User: The target is a Lactobacillales protein containing a resolvase/invertase-type recombinase catalytic domain: MKTCVGYVRYSVDVPHMIEKQKEILVERASQLQLELLAIYCEVIGDTQPIQDRSEMAKAIKYIENVHADYLLVTNANRVTRSDLGVAFFEETILKPLGAELLVCNEANFIIETPIE
The starting design is an 86-residue minibinder: QSLAWYAAQLAKFVPGNSPLGRRLVQLLALGVADRRNRQEHLRQLREIARTSPELREAARLAVRAVAKIDRRRRARDAREGRPPQQ

Co-folded model of the target and the binder:
Amino acid sequence: MKTCVGYVRYSVDVPHMIEKQKEILVERASQLQLELLAIYCEVIGDTQPIQDRSEMAKAIKYIENVHADYLLVTNANRVTRSDLGVAFFEETILKPLGAELLVCNEANFIIETPIE
Amino acid sequence: QSLAWYAAQLAKFVPGNSPLGRRLVQLLALGVADRRNRQEHLRQLREIARTSPELREAARLAVRAVAKIDRRRRARDAREGRPPQQ
């Protein structure tokens, strides 16, 4: 069974919305038959550089330590607003660790095949 | 936002402030934004990788980043129940 680490980010401390993101991560991990090992949460704006996000740094360190297969987020803009930034994060941060980004609001063609 | 982070990541692979390095960044931006001509922009990025040892890694990273963006946009559209081409 493949493993994942969740990351939750919201710009304002609204516990209801943070918990809703966690619920989405749990449900999506179950649908994809992934073991969700941990969820890291932070309240920080999407304009803050990824390298300044303390909980993202902890999530990345944990992925490295346990060799998790995926970083799981509800939508790509939890990482950053720019498509280019998300791609660079995947290529320069996750890929060297042997990990990939999974996004709940995106189809995963590899994991969901052949079931659809 | 994140422009400084992108520049820092790309700077690992684009030495100095060369005309070809600036062209590489332009082709990356076009590969992201210009779906109609994406394949031509990718071809030119691959040509930089083939002919410029000092920019080879940056050009290869740019090609991979464009491919990731395209795949992600298609995956999002599929999850939303639409099969659009980006």
């Amino acid at each position: 069974m493949k493993t994942c680490v969740g990351y939750v980010r919201y710009s304002v401390d609204v516990p209801h919305m943070i918990e809703k993101q966690k619920e989405i991560l749990v449900e999506r991990a179950s649908q994809l038959q992934l073991e969700l090992l941990a969820i890291y949460c932070e309240v920080i704006g999407d304009t803050q550089p990824i390298q300044d996000r303390s909980e993202m740094a902890k999530a990345i360190k944990y992925i490295e330590n346990v060799h998790a297969d995926y970083l799981l987020v509800t939508n790509a803009n939890r990482v950053t607003r720019s498509d280019l930034g998300v791609a660079f994060f995947e290529e320069t941060i996750l890929k060297p660790l042997g990990a990939e980004l999974l996004v709940c609001n995106e189809a995963n063609f590899i994991i969901e095949t052949p079931i659809e | 936002q994140s422009l400084a982070w992108y520049a820092a990541q790309l700077a690992k692979f684009v030495p100095g402030n060369s005309p070809l390095g600036r062209r590489l960044v332009q082709l990356l931006a076009l590969g992201v934004a210009d779906r109609r001509n994406r394949q031509e922009h990718l071809r030119q990025l691959r040509e930089i990788a083939r002919t410029s040892p000092e920019l080879r890694e940056a050009a290869r990273l740019a090609v991979r980043a464009v491919a990731k963006i395209d795949r992600r946009r298609r995956a999002r559209d599929a999850r939303e129940g639409r099969p659009p081409q980006q």
Where do they meet?

Expert: Mostly along a target helix, where Leu84, Gly85, Ala87 and Phe88 form a nonpolar patch among the acidic Asp83, Glu90 and Glu91. A target loop adds Glu106. The binder faces this site with helices 1, 2 and 4. All structures and outcomes here are computed, with no measurements behind them.

User: Each step swaps one binder residue and is compared with the running best, initially the starting design. Predict the effect of glutamate in place of Arg73 on complex formation.

Expert: Complex formation is predicted to be disfavoured. Arg73, on helix 4, forms a salt bridge with the target's Asp83. Glutamate would put one negative charge against another, a likely cause, although the variant has no reliable modelled position. Arg73 stays.

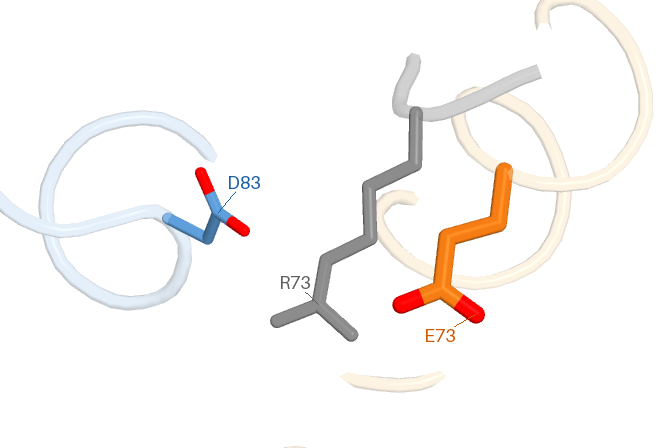
Glutamate in place of Arg73 with target Asp83, showing the old side chain in gray, the new in orange and the target in blue. Here and below, any dashes link polar atoms that lie close in one sampled model; a bond that most other predictions lack is treated as absent in the text.

User: Does serine in place of Leu61 leave affinity intact?

Expert: No, predicted affinity drops. Leu61, on helix 4, rests against the target's Phe88, Glu91 and Thr92. How the variant sits is uncertain, but a small, polar serine probably cannot cover that surface as leucine does. The swap is dropped.

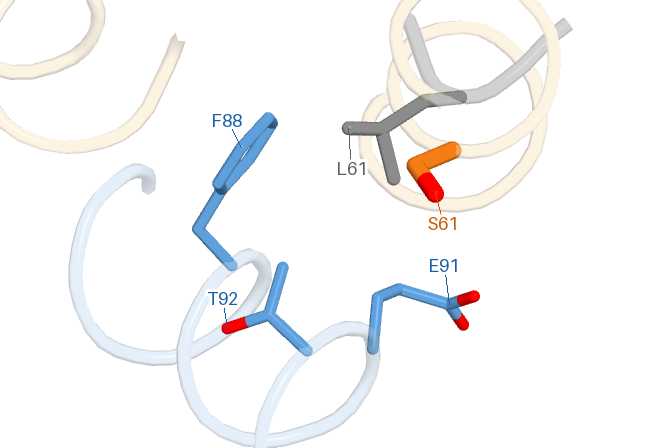
Serine in place of Leu61, with target Phe88, Glu91 and Thr92.

User: Give me a call on asparagine in place of Arg64: keep, cut, or indifferent?

Expert: Indifferent; predicted binding is about flat. Arg64, on helix 4, makes a salt bridge with target Glu91 but also lies near the positive target Lys95. Asparagine still touches Glu91 and hydrogen-bonds to it, so losing both an attraction and a repulsion may even out. The running best is unchanged.

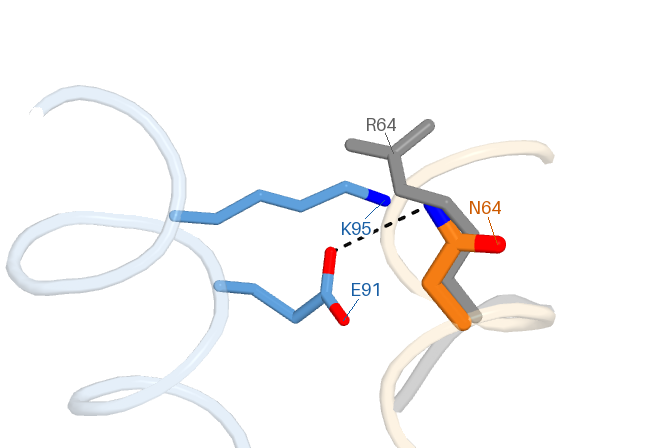
Asparagine in place of Arg64, with target Glu91 and Lys95.

User: What does aspartate in place of Leu28 do to complex formation?

Expert: It is predicted to leave it essentially unaffected. Leu28, on helix 2, touches the target's Leu84 and Phe88, whereas aspartate hydrogen-bonds to target Ser82. Binder Leu24 now reaches Phe88, while binder Gln9, Arg64 and Ile69 each lose some packing. The gains may offset the losses, and the swap is not carried forward.

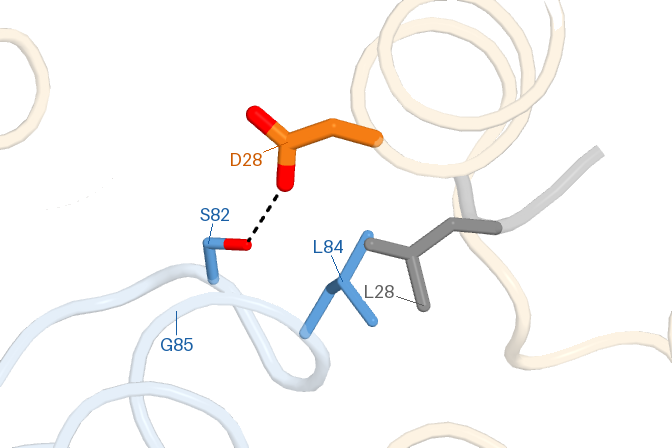
Aspartate in place of Leu28, with the old binder laid onto the new pose beside target Ser82, Leu84 and Gly85.

User: Is affinity intact with glutamine in place of Arg76?

Expert: No, it is expected to fall. Arg76, on helix 4, lies against the target's Glu106, and the variant cannot be placed with confidence. A neutral side chain may suit these acidic surroundings less well than a positive one. Arg76 is retained.

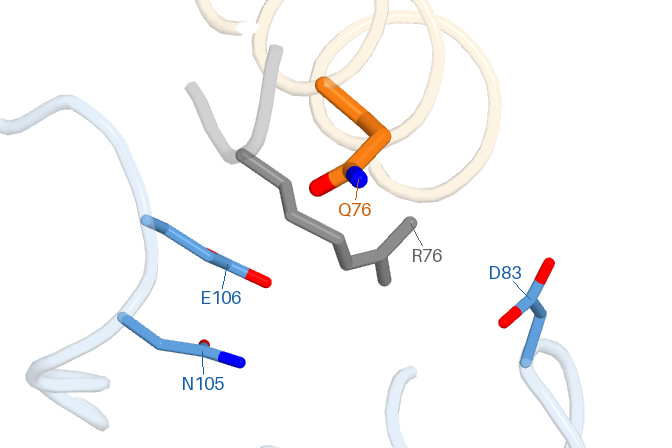
Glutamine in place of Arg76, with target Asp83, Asn105 and Glu106.

User: Phenylalanine in place of Leu28: keep, cut, or indifferent?

Expert: Keep; predicted binding improves. Like leucine, the ring meets the target's Leu84 and Phe88, but the binder shifts. Its Leu3 gains contact with target Leu84 and its Arg64 with target Lys95, while its Leu10 and Ala65 leave Phe88 and its Ala75 leaves target Glu106. Since aspartate is tolerated here, leucine seems to add little, and the larger ring may fit the patch better. This becomes the running best.

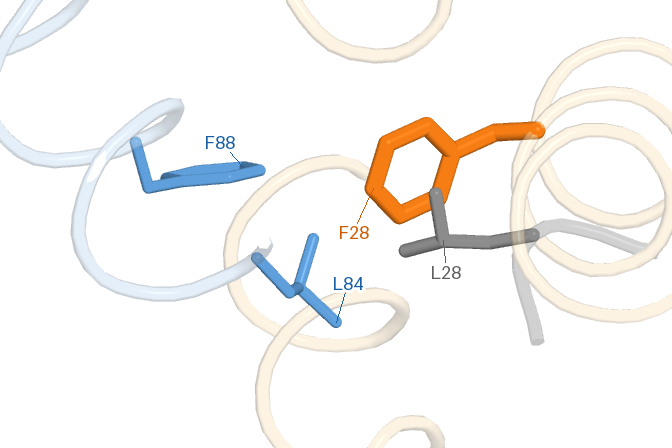
Phenylalanine in place of Leu28, with target Leu84 and Phe88.

User: With Phe28 on board, predict complex formation for glutamate in place of Arg73.

Expert: It is predicted to be strongly disfavoured. Here Arg73 both leans on target Asp83 and pairs with its charge. The variant again has no dependable pose, consistent with repulsion between acids in either background. Arg73 stays.

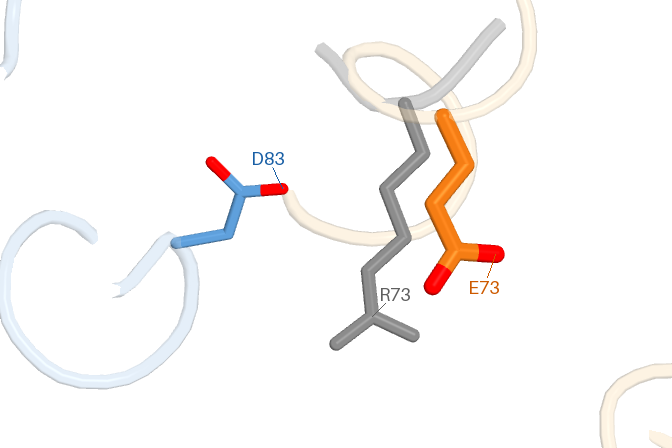
Glutamate in place of Arg73, with target Asp83.

User: Does valine in place of Ile69 leave affinity as it is?

Expert: No, predicted affinity actually increases. Ile69, on helix 4, touches the target's Asp83, Leu84 and Ala87, and the shorter valine gives up Ala87. Binder Ala65 regains target Phe88, while binder Leu3 and Gln9 ease away from Leu84 and Phe88 respectively. Less bulk may let the helix settle better, though the contacts do not establish that. Val69 joins Phe28 in the running best.

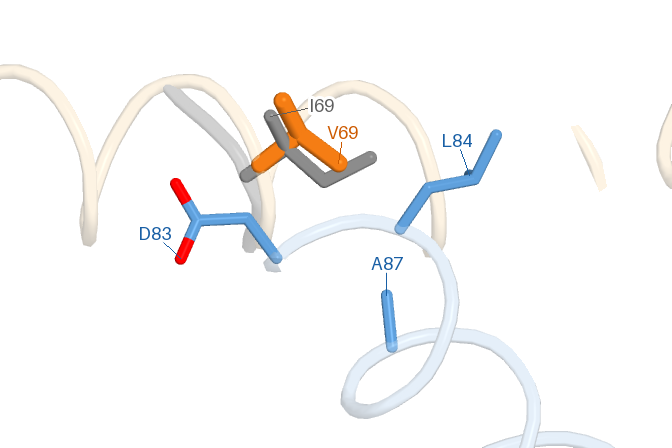
Valine in place of Ile69, with target Asp83, Leu84 and Ala87.

User: What is your call on leucine in place of Tyr6?

Expert: Cut; predicted binding worsens sharply. Tyr6, on helix 1, spreads across the target's Leu84, Gly85 and Phe88. Glycine has no side chain, leaving a surface that a flat ring can cover. Leucine is hydrophobic but probably lacks the shape and reach, and no trustworthy pose emerges with it.

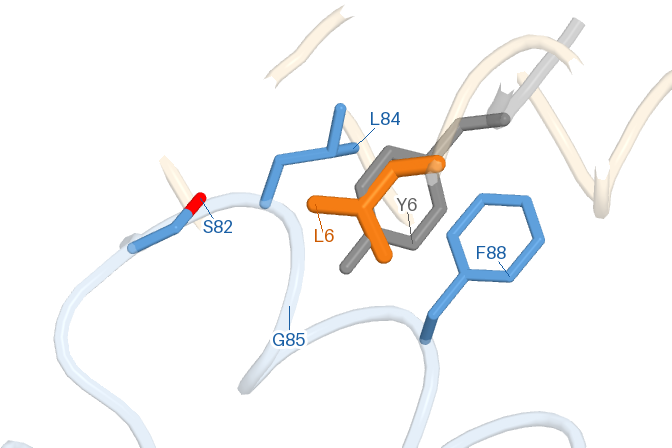
Leucine in place of Tyr6, with target Ser82, Leu84, Gly85 and Phe88.

User: How does complex formation respond to glutamate in place of Arg64?

Expert: It is predicted to be heavily disfavoured. Arg64 touches the target's Glu91 and Lys95, bridging to the former, while the variant's placement is unresolved. Neutral asparagine is tolerated, so the likely trouble is a negative charge beside Glu91, more than the missing bridge. The running best stands.

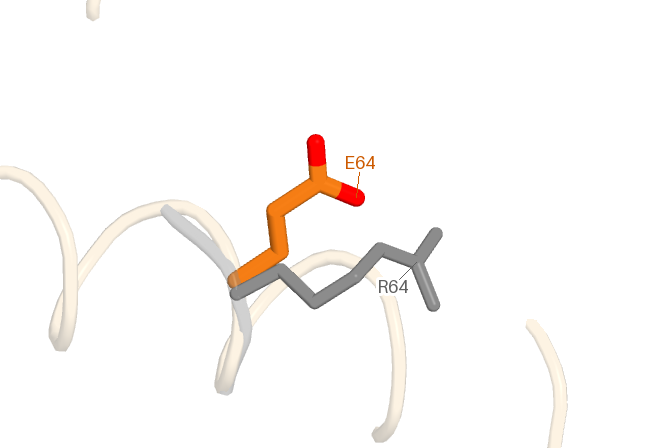
Glutamate in place of Arg64, with the old binder laid onto the new pose and no target residue near enough to draw.

User: Does affinity hold with aspartate in place of Arg36?

Expert: No, computed affinity drops steeply. Arg36 sits in a binder loop without any steady target contact, and the variant has no clear pose, so contacts do not explain this. An effect on the binder's fold or overall charge is possible. Arg36 stays.

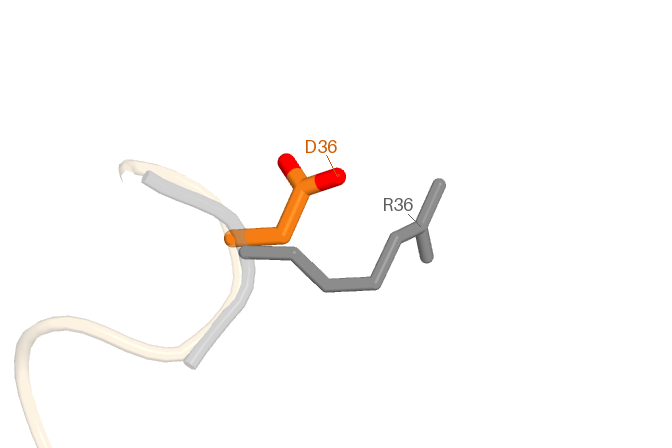
Aspartate in place of Arg36, with the old binder overlaid on the new pose and no target residue in drawing range.

User: Keep, cut, or indifferent for glutamate in place of Phe13?

Expert: Cut; binding is predicted to be far worse. Phe13, on helix 1, only grazes the target's Thr92, which hardly accounts for so large a loss. The variant's arrangement is uncertain, but a charge replacing this ring may disturb the binder's own packing or be repelled by the acidic site.

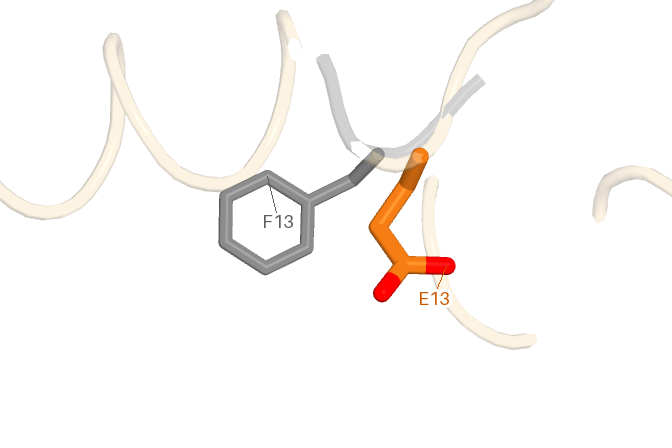
Glutamate in place of Phe13, with the old binder laid onto the new pose and no target residue close enough to show.

User: Predict the effect of glycine in place of Arg72 on complex formation.

Expert: It is predicted to be strongly disfavoured. Arg72, on helix 4, forms salt bridges with the target's Glu90 and Glu106 and also touches its Ala76 and Asp83. Glycine has no side chain to do this and may loosen the helix too. No convincing pose results, and Arg72 is retained.

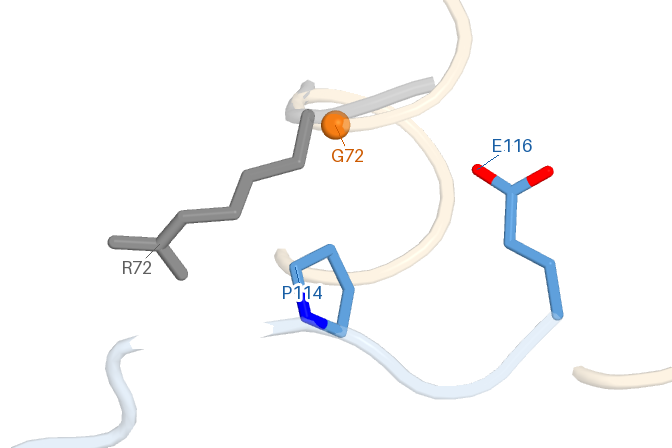
Glycine in place of Arg72, with the old binder laid onto the new pose and target Pro114 and Glu116 drawn.

User: Does serine in place of Arg64 leave affinity intact?

Expert: Yes, predicted affinity is about the same. Like asparagine, serine touches target Glu91 and trades the salt bridge for a hydrogen bond, with no positive charge beside target Lys95. A neutral polar group appears sufficient here. With no gain, the running best keeps Arg64.

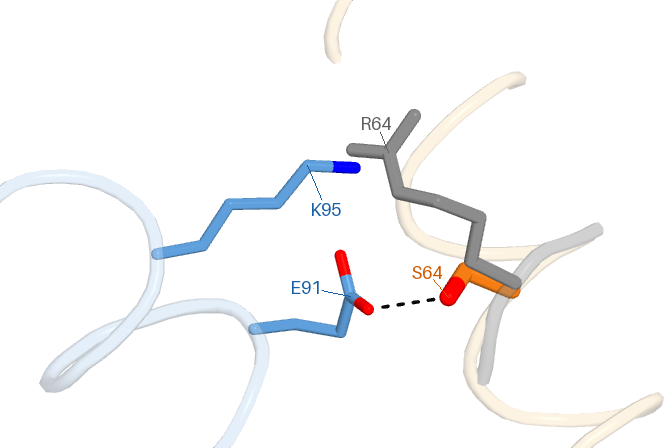
Serine in place of Arg64, with target Glu91 and Lys95.

User: Give me a call on alanine in place of Leu3.

Expert: Cut; modelled binding worsens. At this position on helix 1, either residue only brushes the target's Leu84, and binder Gln9 even regains contact with target Phe88. The contacts leave the decline unexplained.

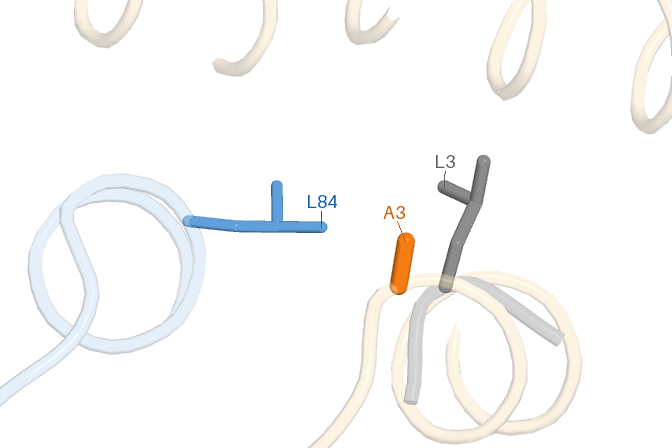
Alanine in place of Leu3, with target Leu84.

User: What happens to complex formation with alanine in place of Lys68?

Expert: It is predicted to be greatly disfavoured. Lys68, on helix 4, lies along the target's Ala87 and Glu90 and forms a salt bridge with its Glu91. The variant cannot be reliably positioned, probably because alanine offers neither the long chain nor the charge. Lys68 stays.

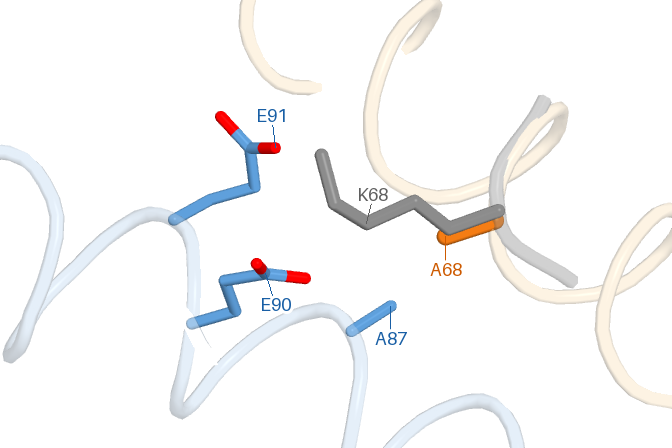
Alanine in place of Lys68, with target Ala87, Glu90 and Glu91.

User: Is affinity unchanged with isoleucine in place of Ala65?

Expert: No, it is predicted to increase. Ala65, on helix 4, touches only the target's Phe88, while isoleucine also reaches its Ala87 and Glu91. Binder Gln9 and Leu10 return to Phe88, and binder Leu61 meets target Thr92. The larger nonpolar side chain seems to fill spare room and tighten the surrounding packing. Ile65 enters the running best.

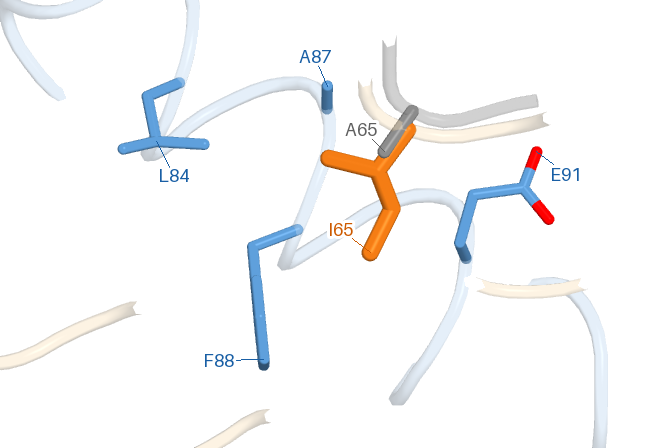
Isoleucine in place of Ala65, with target Leu84, Ala87, Phe88 and Glu91.

User: Which design ranks best overall?

Expert: The one carrying Phe28, Ile65 and Val69, which has a confidently modelled interface and is predicted to bind far better than the start: QSLAWYAAQLAKFVPGNSPLGRRLVQLFALGVADRRNRQEHLRQLREIARTSPELREAARLAVRIVAKVDRRRRARDAREGRPPQQ

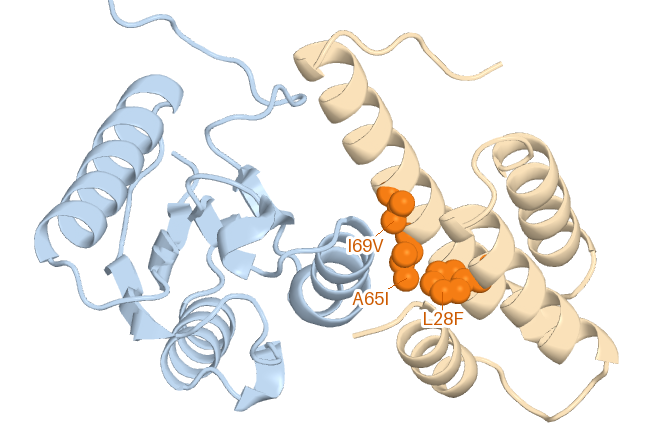
The whole final complex, with the target in pale blue, the binder in pale orange and side chains that differ from the start as orange spheres.

User: What does this target want from a binder?

Expert: The predictions favour close nonpolar packing around the target's Leu84, Ala87 and Phe88. On the binder, that means aromatic rings at 6 and 28, leucine at 61, isoleucine at 65 and valine at 69. Size has to suit each spot, with more bulk favoured at 65 and less at 69.

Around that patch, they favour long, positive side chains. In the final model, binder Lys68 pairs with target Glu90 and Glu91, binder Arg72 with target Glu90 and Glu106, and binder Arg73 and Arg76 with target Asp83. Binder position 64 accepts arginine, asparagine or serine.

They argue against acids at binder positions 13, 36, 64 and 73, against removing the charge at 68, 72 or 76, and against smaller side chains at 3, 6 or 61. The binder's Leu3, Phe13 and Arg36 also suggest that a residue with little target contact is not necessarily free to change.